Side-chain changes in a nanobody directed at a LytTR-type domain

The site on this target, an HTH LytTR-type domain-containing protein from Eubacteriales, posed a problem of mixed chemistry. Leucine, valine, isoleucine and phenylalanine lay among charged and polar residues on a surface made of helix, strands and loops. A binder had to cover nonpolar groups while accommodating neighbours that need water or hydrogen-bond partners.

The target sequence was: MRYTINQINKGEDELILYYKEKNPEVEAVLLFMDKRQRKLIGRKNDETIVFTPEEILYVEKVDNKTFVYTDDNEIQVDMSLYSIELFLDDESYFRCSKSMIINVNKVEKLKSMPSNRIDATLVSGEHIIISRTYASDFRKLLKGERE

The starting nanobody (VHH) was: QVQLQESGGGLVQAGGSLRLSCAASGRTPIFYYMGWYRQAPGKEREFVATISRAGRTNYADSVKGRFTISRDNAKNTVYLQMNSLKPEDTAVYYCAAVVWYEGPEPPSLPSDMEYWGQGTQVTVSS

Structure prediction before any mutation:
Amino acid sequence: MRYTINQINKGEDELILYYKEKNPEVEAVLLFMDKRQRKLIGRKNDETIVFTPEEILYVEKVDNKTFVYTDDNEIQVDMSLYSIELFLDDESYFRCSKSMIINVNKVEKLKSMPSNRIDATLVSGEHIIISRTYASDFRKLLKGERE
Amino acid sequence: QVQLQESGGGLVQAGGSLRLSCAASGRTPIFYYMGWYRQAPGKEREFVATISRAGRTNYADSVKGRFTISRDNAKNTVYLQMNSLKPEDTAVYYCAAVVWYEGPEPPSLPSDMEYWGQGTQVTVSS
Repeated sequence: MRYTINQINKGEDELILYYKEKNPEVEAVLLFMDKRQRKLIGRKNDETIVFTPEEILYVEKVDNKTFVYTDDNEIQVDMSLYSIELFLDDESYFRCSKSMIINVNKVEKLKSMPSNRIDATLVSGEHIIISRTYASDFRKLLKGERE
Repeated sequence: QVQLQESGGGLVQAGGSLRLSCAASGRTPIFYYMGWYRQAPGKEREFVATISRAGRTNYADSVKGRFTISRDNAKNTVYLQMNSLKPEDTAVYYCAAVVWYEGPEPPSLPSDMEYWGQGTQVTVSS
């Protein structure tokens, strides 16, 4: 990707992206631009819902659709789990399975379970089980022992 | 290594206010609980307040209504707003944190905490 940087004396700061196709590099730049607004858009029934990362309890992929769960809403978004991870760009949003991301800031209790699993109780009272495949990385995340 | 550093202590007259801050530095753990403890001369370190990562608070009866704990998870920082200060609030105030806590009650004993700051002196004159 070619870019040019110009300092201006008048007007507002601008960022303009020209692209032919949405490749991974272009999508990364688009996510950066969207993150400056700190808002996400989805649907509940036929209604458009705008929400913030702080409202997310967890994200789940079900039948190739992506759902974001908040205290009161189940919101369908037109984003993959990968795209949501890039948008959030915050290790507090942890990929806890192939199909789920949890917001660690919304976990009220953590309990060790047999077979190296973790029971995370969300502030909603819901239980999310972190499987053994992901539990080791989750423990490292909590302790600050990242690779 | 993780270090907790308190600030905002000092000398204040009875009835006054102070705001304590505590920031974690380095590659910090995700602390599920952060809190404040205090130790007056000749006494044991005692619980003041804790806050969970989700924002739930717990206070010692002696400070309830006068002190407010808050935290900023993005900055790994905990705050203690102390209002209506009394001479008996005079103590060294310690920031504390714990990564993983499985007890049925919120942590309150000093032994429930894993990480400690060096303390900041608060002196309330009459």

Residues are numbered sequentially along each chain, without an antibody numbering scheme. All structures and binding effects described here were computed, and none was measured in a laboratory. Each step altered the baseline, meaning the best design up to that point, and was compared with it.

The first step made Y32L in the binder's CDR1, and the variant's predicted affinity was higher than that of the starting design. Y32 had hydrogen-bonded to the backbone of target V104 and rested against target V104, V107, L110 and L142. Leucine kept only the V107 contact, and binder I30 also lost touch with V104. These losses did not explain the gain, although a compact nonpolar side chain may have fitted more easily than the phenol ring. Y32L was carried forward.

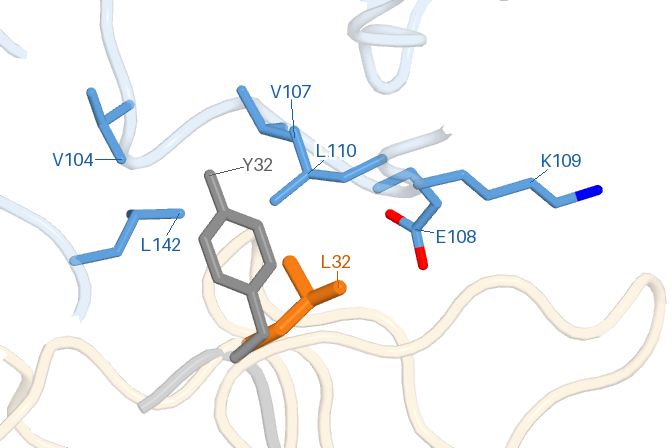
Y32L is shown with the old side chain in gray, the new one in orange, and target V104, V107, E108, K109, L110 and L142 in blue. In every panel, a dashed line is a polar contact in that particular model; the text follows the consensus of the predictions, so the two can differ.

The next variant carried W100I in CDR3, and its modelled binding was weaker than the baseline's. The tryptophan had reached from target strand residues L110, K111 and I118 to helix residue L142, whereas isoleucine reached only L142. New hydrogen bonds from binder N73 to target N105 and from binder E102 to the target S112 backbone did not compensate. The broad indole was probably needed to span strands and helix, and W100 was retained.

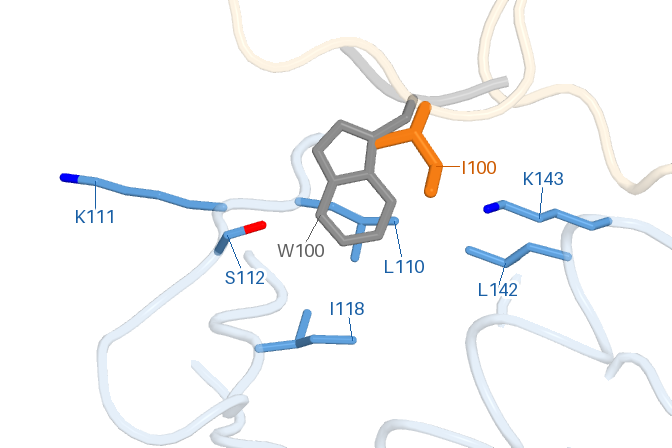
W100I is shown with target L110, K111, S112, I118, L142 and K143.

Introducing R53I into CDR2 increased the binder's predicted affinity. Arginine had lain against target N105 and hydrogen-bonded to it. Isoleucine gave up that bond but contacted both N105 and target V104, while binder N73 gained a hydrogen bond to N105 and binder E102 one to the target S112 backbone. A branched hydrocarbon plausibly suited the valine better than a flexible, charged side chain that is costly to remove from water. R53I joined Y32L in the baseline.

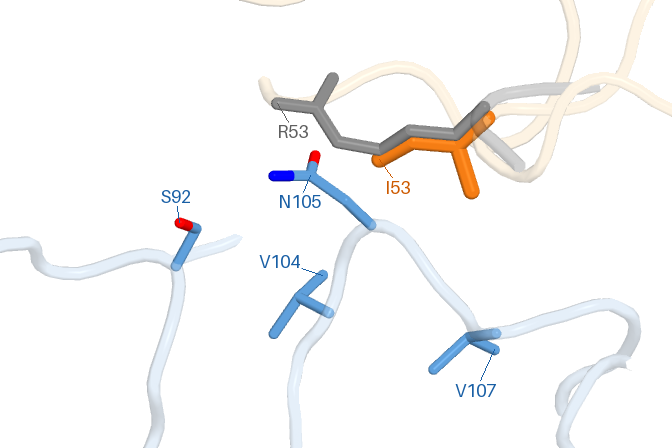
R53I is shown with target S92, V104, N105 and V107.

With E102A in CDR3, the computed interaction was essentially undisturbed. Alanine still touched target K111 but lost the glutamate's hydrogen bonds to the side chain and backbone of target S112. Elsewhere, binder L32 gained contact with target E108 and K109, and binder Y101 formed a backbone hydrogen bond with target L110. Binder R56 and N73 lost their links to target E108 and N105, respectively. Either these shifts offset one another or the S112 bonds were worth little, and the change was not adopted.

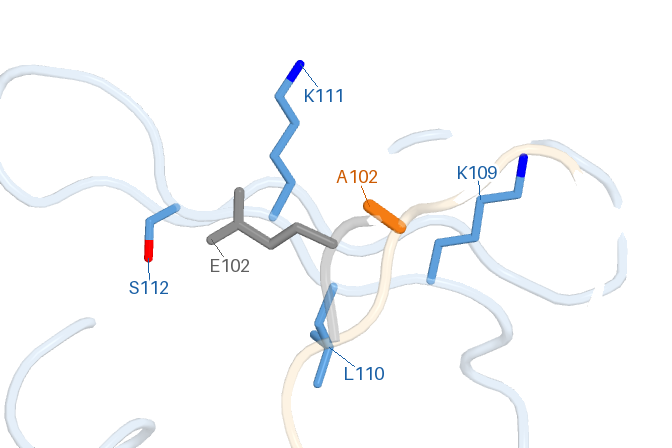
E102A is shown with target K109, L110, K111 and S112.

E102Y was considered next, and it lowered the expected affinity far below the baseline's. Tyrosine also gave up the bonds to target S112, lying instead along target K109, L110 and K111, and binder L32 and Y101 made the same gains as with alanine. Because alanine had been tolerated, the missing bonds alone were an unlikely cause. The bulky ring may have been hard to accommodate against this strand. E102 stayed.

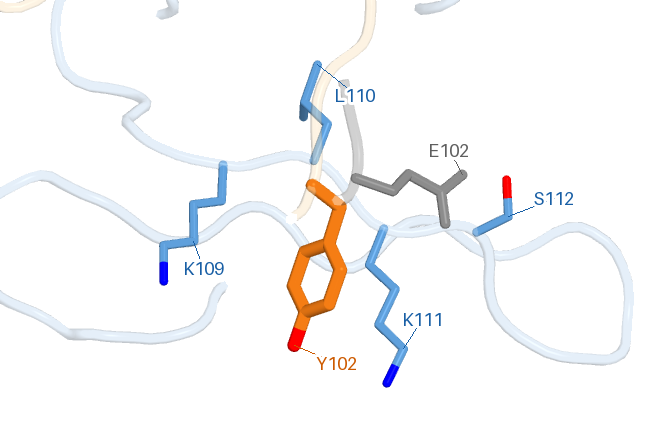
E102Y is shown beside target K109, L110, K111 and S112.

For the CDR1 pair R27E/I30L, predicted affinity was lower than that of the baseline. R27 had touched target G144 and hydrogen-bonded to the backbones of target G144 and R146, and glutamate replaced these interactions with a salt bridge to R146. L30 preserved the isoleucine's contacts with target L141 and L142, including the backbone hydrogen bond to L142. The salt bridge may have been a poor exchange, or leucine a poorer fit, but the step could not separate the two. Neither change was kept.

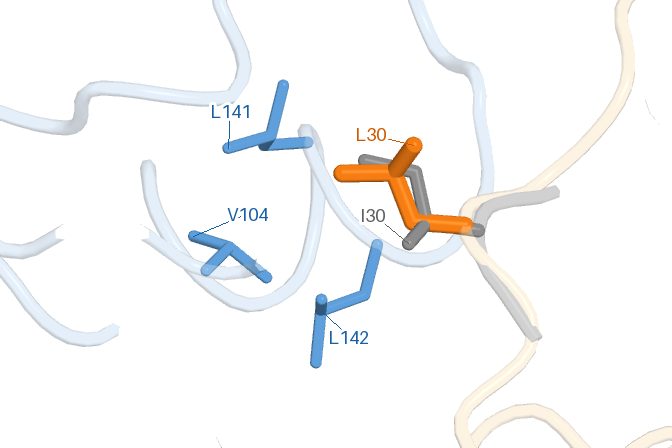
The I30L change is shown with target V104, L141 and L142.

The W100L variant was then assessed, and its computed binding was far weaker than the baseline's. Where tryptophan had covered target L110, K111, I118 and L142, leucine only grazed L110 and L142. Binder V99 picked up target K143, while binder E102 lost its contact with target K111. Together with W100I, this suggested that hydrophobicity alone was insufficient here and that the size and flat face of the ring mattered. The baseline kept its tryptophan.

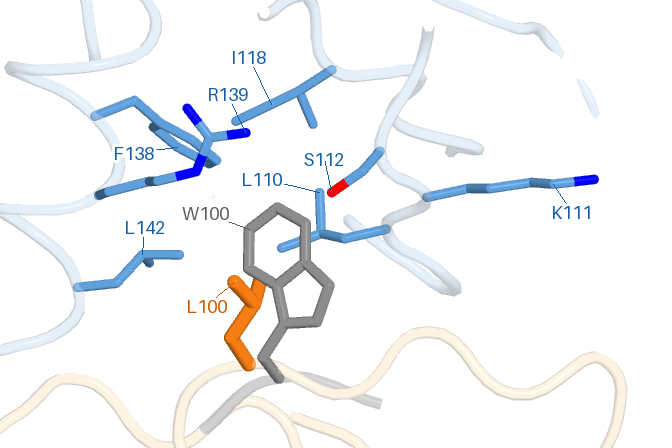
W100L is shown with target L110, K111, S112, I118, F138, R139 and L142.

Introducing P29G/Y101F, in CDR1 and CDR3 respectively, increased the modelled affinity. Proline had rested on target K143, whereas glycine only skirted target L141 through G144. Binder residue 101 made marginal contact with target L110 with or without its hydroxyl. The new contacts arose nearby, between binder I30 and target S92 and V104, and between binder V99 and target K143. A more flexible CDR1 may have let these residues settle, although neither change could be credited alone. Both entered the baseline.

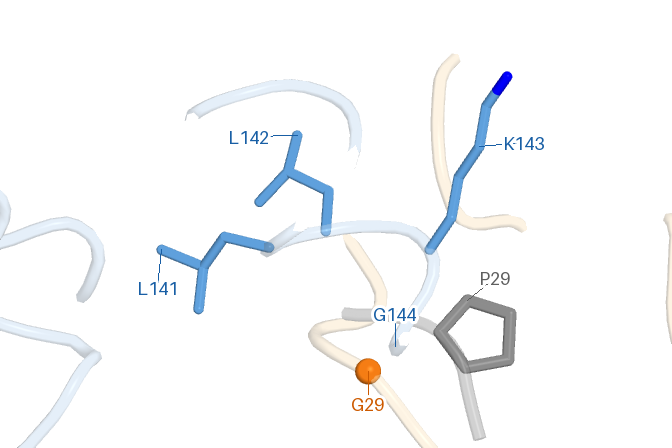
The P29G change is shown with target L141, L142, K143 and G144.

With G29N/I30P in CDR1, the predicted interaction was severely undermined. G29 had made only glancing contacts, but I30 had sat among target S92, V104, L141 and L142 and shared a backbone hydrogen bond with L142. The variant could not be placed reliably on the target, so its contacts were unknown. Proline lacks an amide hydrogen and restricts the backbone, which could have disrupted this anchor, though the asparagine may also have contributed. The pair was discarded.

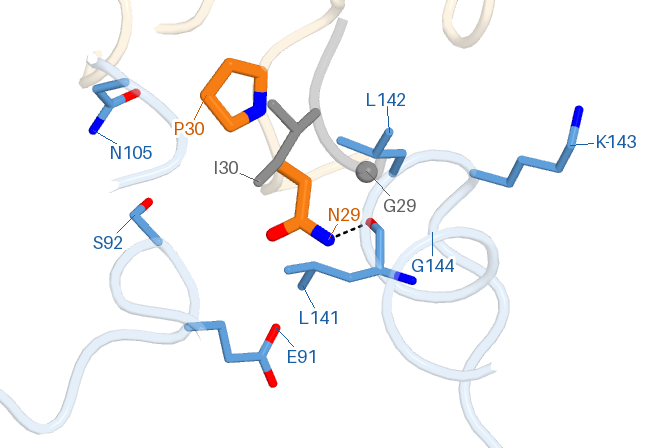
G29N/I30P is shown with target E91, S92, N105, L141, L142, K143 and G144.

The next step, I53Y in CDR2, greatly lowered the expected affinity relative to the baseline. Tyrosine kept the isoleucine's contacts with target V104 and N105 and added a hydrogen bond to N105. However, binder N73 lost its own bond to N105, and binder I30 parted from target S92 and V104. Both arginine and tyrosine had now bonded to N105 and fared worse than isoleucine, suggesting that long side chains with polar ends interfered with their neighbours here. I53 was retained.

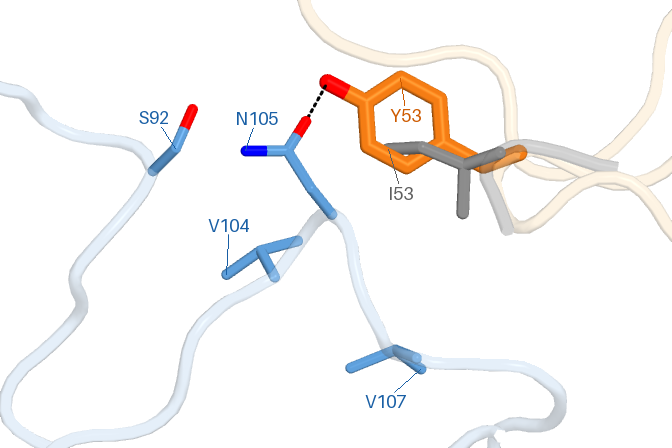
I53Y is shown with target S92, V104, N105 and V107.

For F101M in CDR3, computed affinity was far lower than that of the baseline. Both phenylalanine and methionine only brushed target L110, so the contacts did not explain the result. One possibility was that an aromatic ring helped to shape the loop carrying binder W100. F101 remained in place.

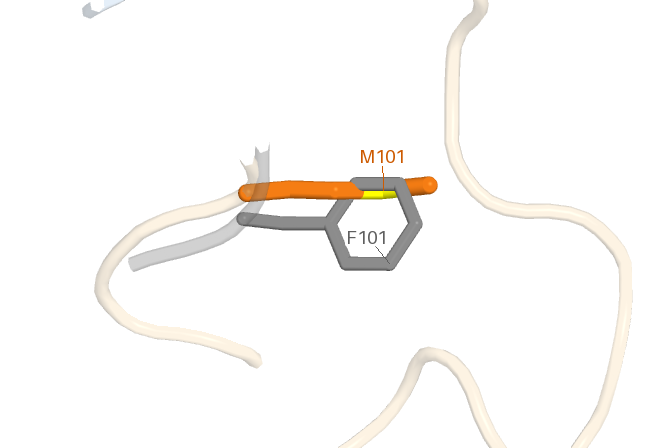
F101M is shown alone, with no target residue close enough to be drawn.

When G29W in CDR1 was assessed, its predicted binding was weaker than the baseline's. Glycine had made only light contact with target L141 through G144. Tryptophan leaned on target K143, as the original proline had, and binder V99 lost its contact with that lysine. A side chain at position 29 may therefore have competed with V99 for the same surface. The glycine was kept.

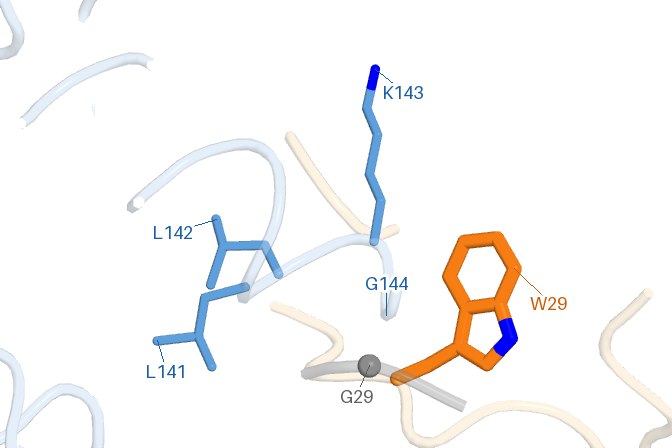
G29W is shown with target L141, L142, K143 and G144.

Introducing I30W into CDR1 decreased the modelled affinity. Tryptophan retained the isoleucine's contacts with target S92, V104, L141 and L142 and the backbone bond to L142. It also reached target E91 and hydrogen-bonded to target N105. The wider footprint offered no direct explanation for the loss, although crowding or partial burial of polar groups could have outweighed it. I30 stayed.

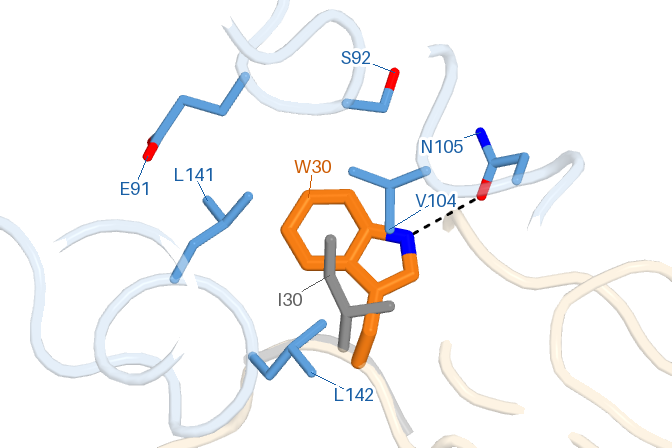
I30W is shown with target E91, S92, V104, N105, L141 and L142.

Owing to L32K in CDR1, the computed interaction was greatly weakened. In this baseline the leucine lay against target L110, whereas the lysine variant yielded no dependable binding geometry. A charged amine next to a nonpolar patch would probably have lost hydration without gaining a partner. The change was rejected.

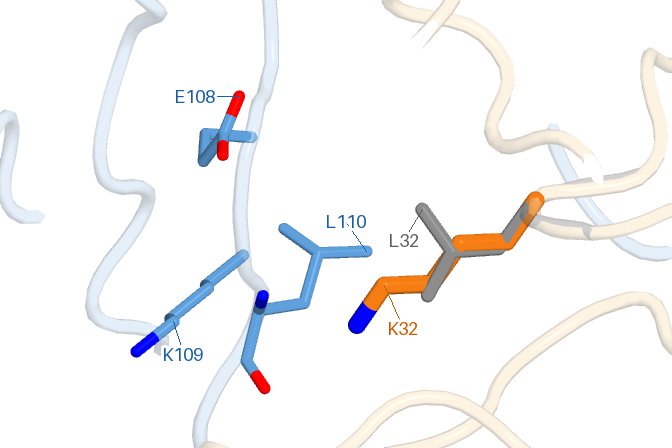
L32K is laid onto the earlier design's pose and shown with target E108, K109 and L110.

A54S in CDR2 neither raised nor lowered the predicted affinity appreciably. Alanine and serine both rested against target K106, and the added hydroxyl found no hydrogen-bond partner on the target. The position appeared to accept either small residue, and the baseline kept alanine.

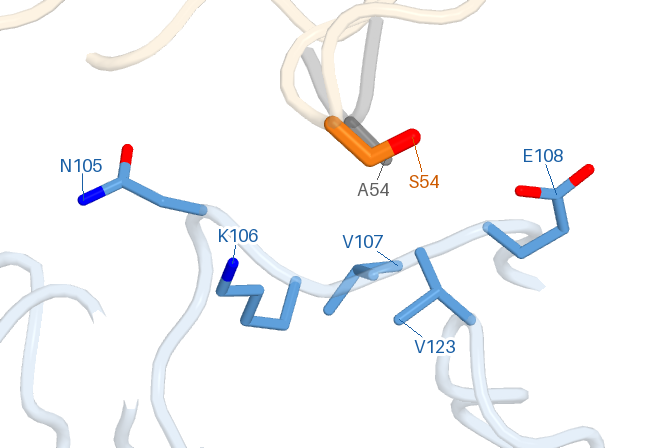
A54S is shown with target N105, K106, V107, E108 and V123.

The best design overall carried P29G/Y32L/R53I/Y101F. It was predicted to bind far better than the starting nanobody, and its interface was modelled with confidence.

Its sequence was: QVQLQESGGGLVQAGGSLRLSCAASGRTGIFLYMGWYRQAPGKEREFVATISIAGRTNYADSVKGRFTISRDNAKNTVYLQMNSLKPEDTAVYYCAAVVWFEGPEPPSLPSDMEYWGQGTQVTVSS

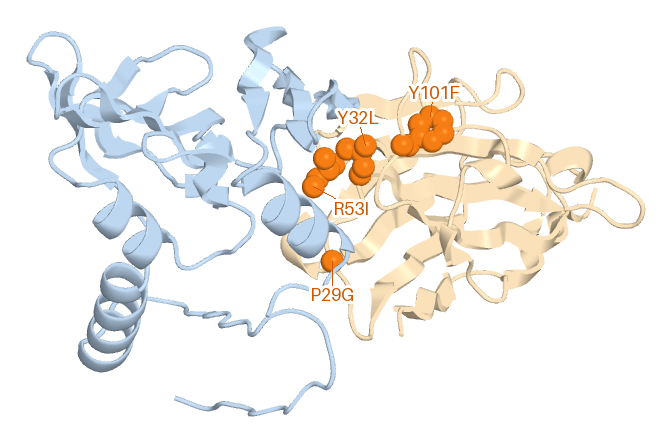
The whole final complex is shown with the target in pale blue, the binder in pale orange, and the side chains that differ from the start as orange spheres.

Taken together, the predictions favored a binder that covered the target's nonpolar residues with closely sized hydrophobic side chains. Binder W100 spanned target L110, I118, F138 and L142, and neither smaller aliphatic residue replaced it. Binder I30 filled the space among target S92, V104, L141 and L142 while bonding to the L142 backbone. Compact aliphatic residues were preferred at binder position 32, beside target L110, and at position 53, against target V104 and N105. Glycine at binder position 29 and phenylalanine at 101 were favored as a pair, despite little direct contact.

Around this core, binder R27 bonded to the target G144 backbone, binder R56 formed a salt bridge with target E108, and framework residue N73 bonded to target N105, though none was tested alone. Binder position 102 accepted glutamate or alanine, and position 54 alanine or serine. The predictions disfavored lysine at binder position 32, methionine at 101, the pairs R27E/I30L and G29N/I30P, and the large aromatic residues tried at 29, 30, 53 and 102, even where those rings added contacts or hydrogen bonds.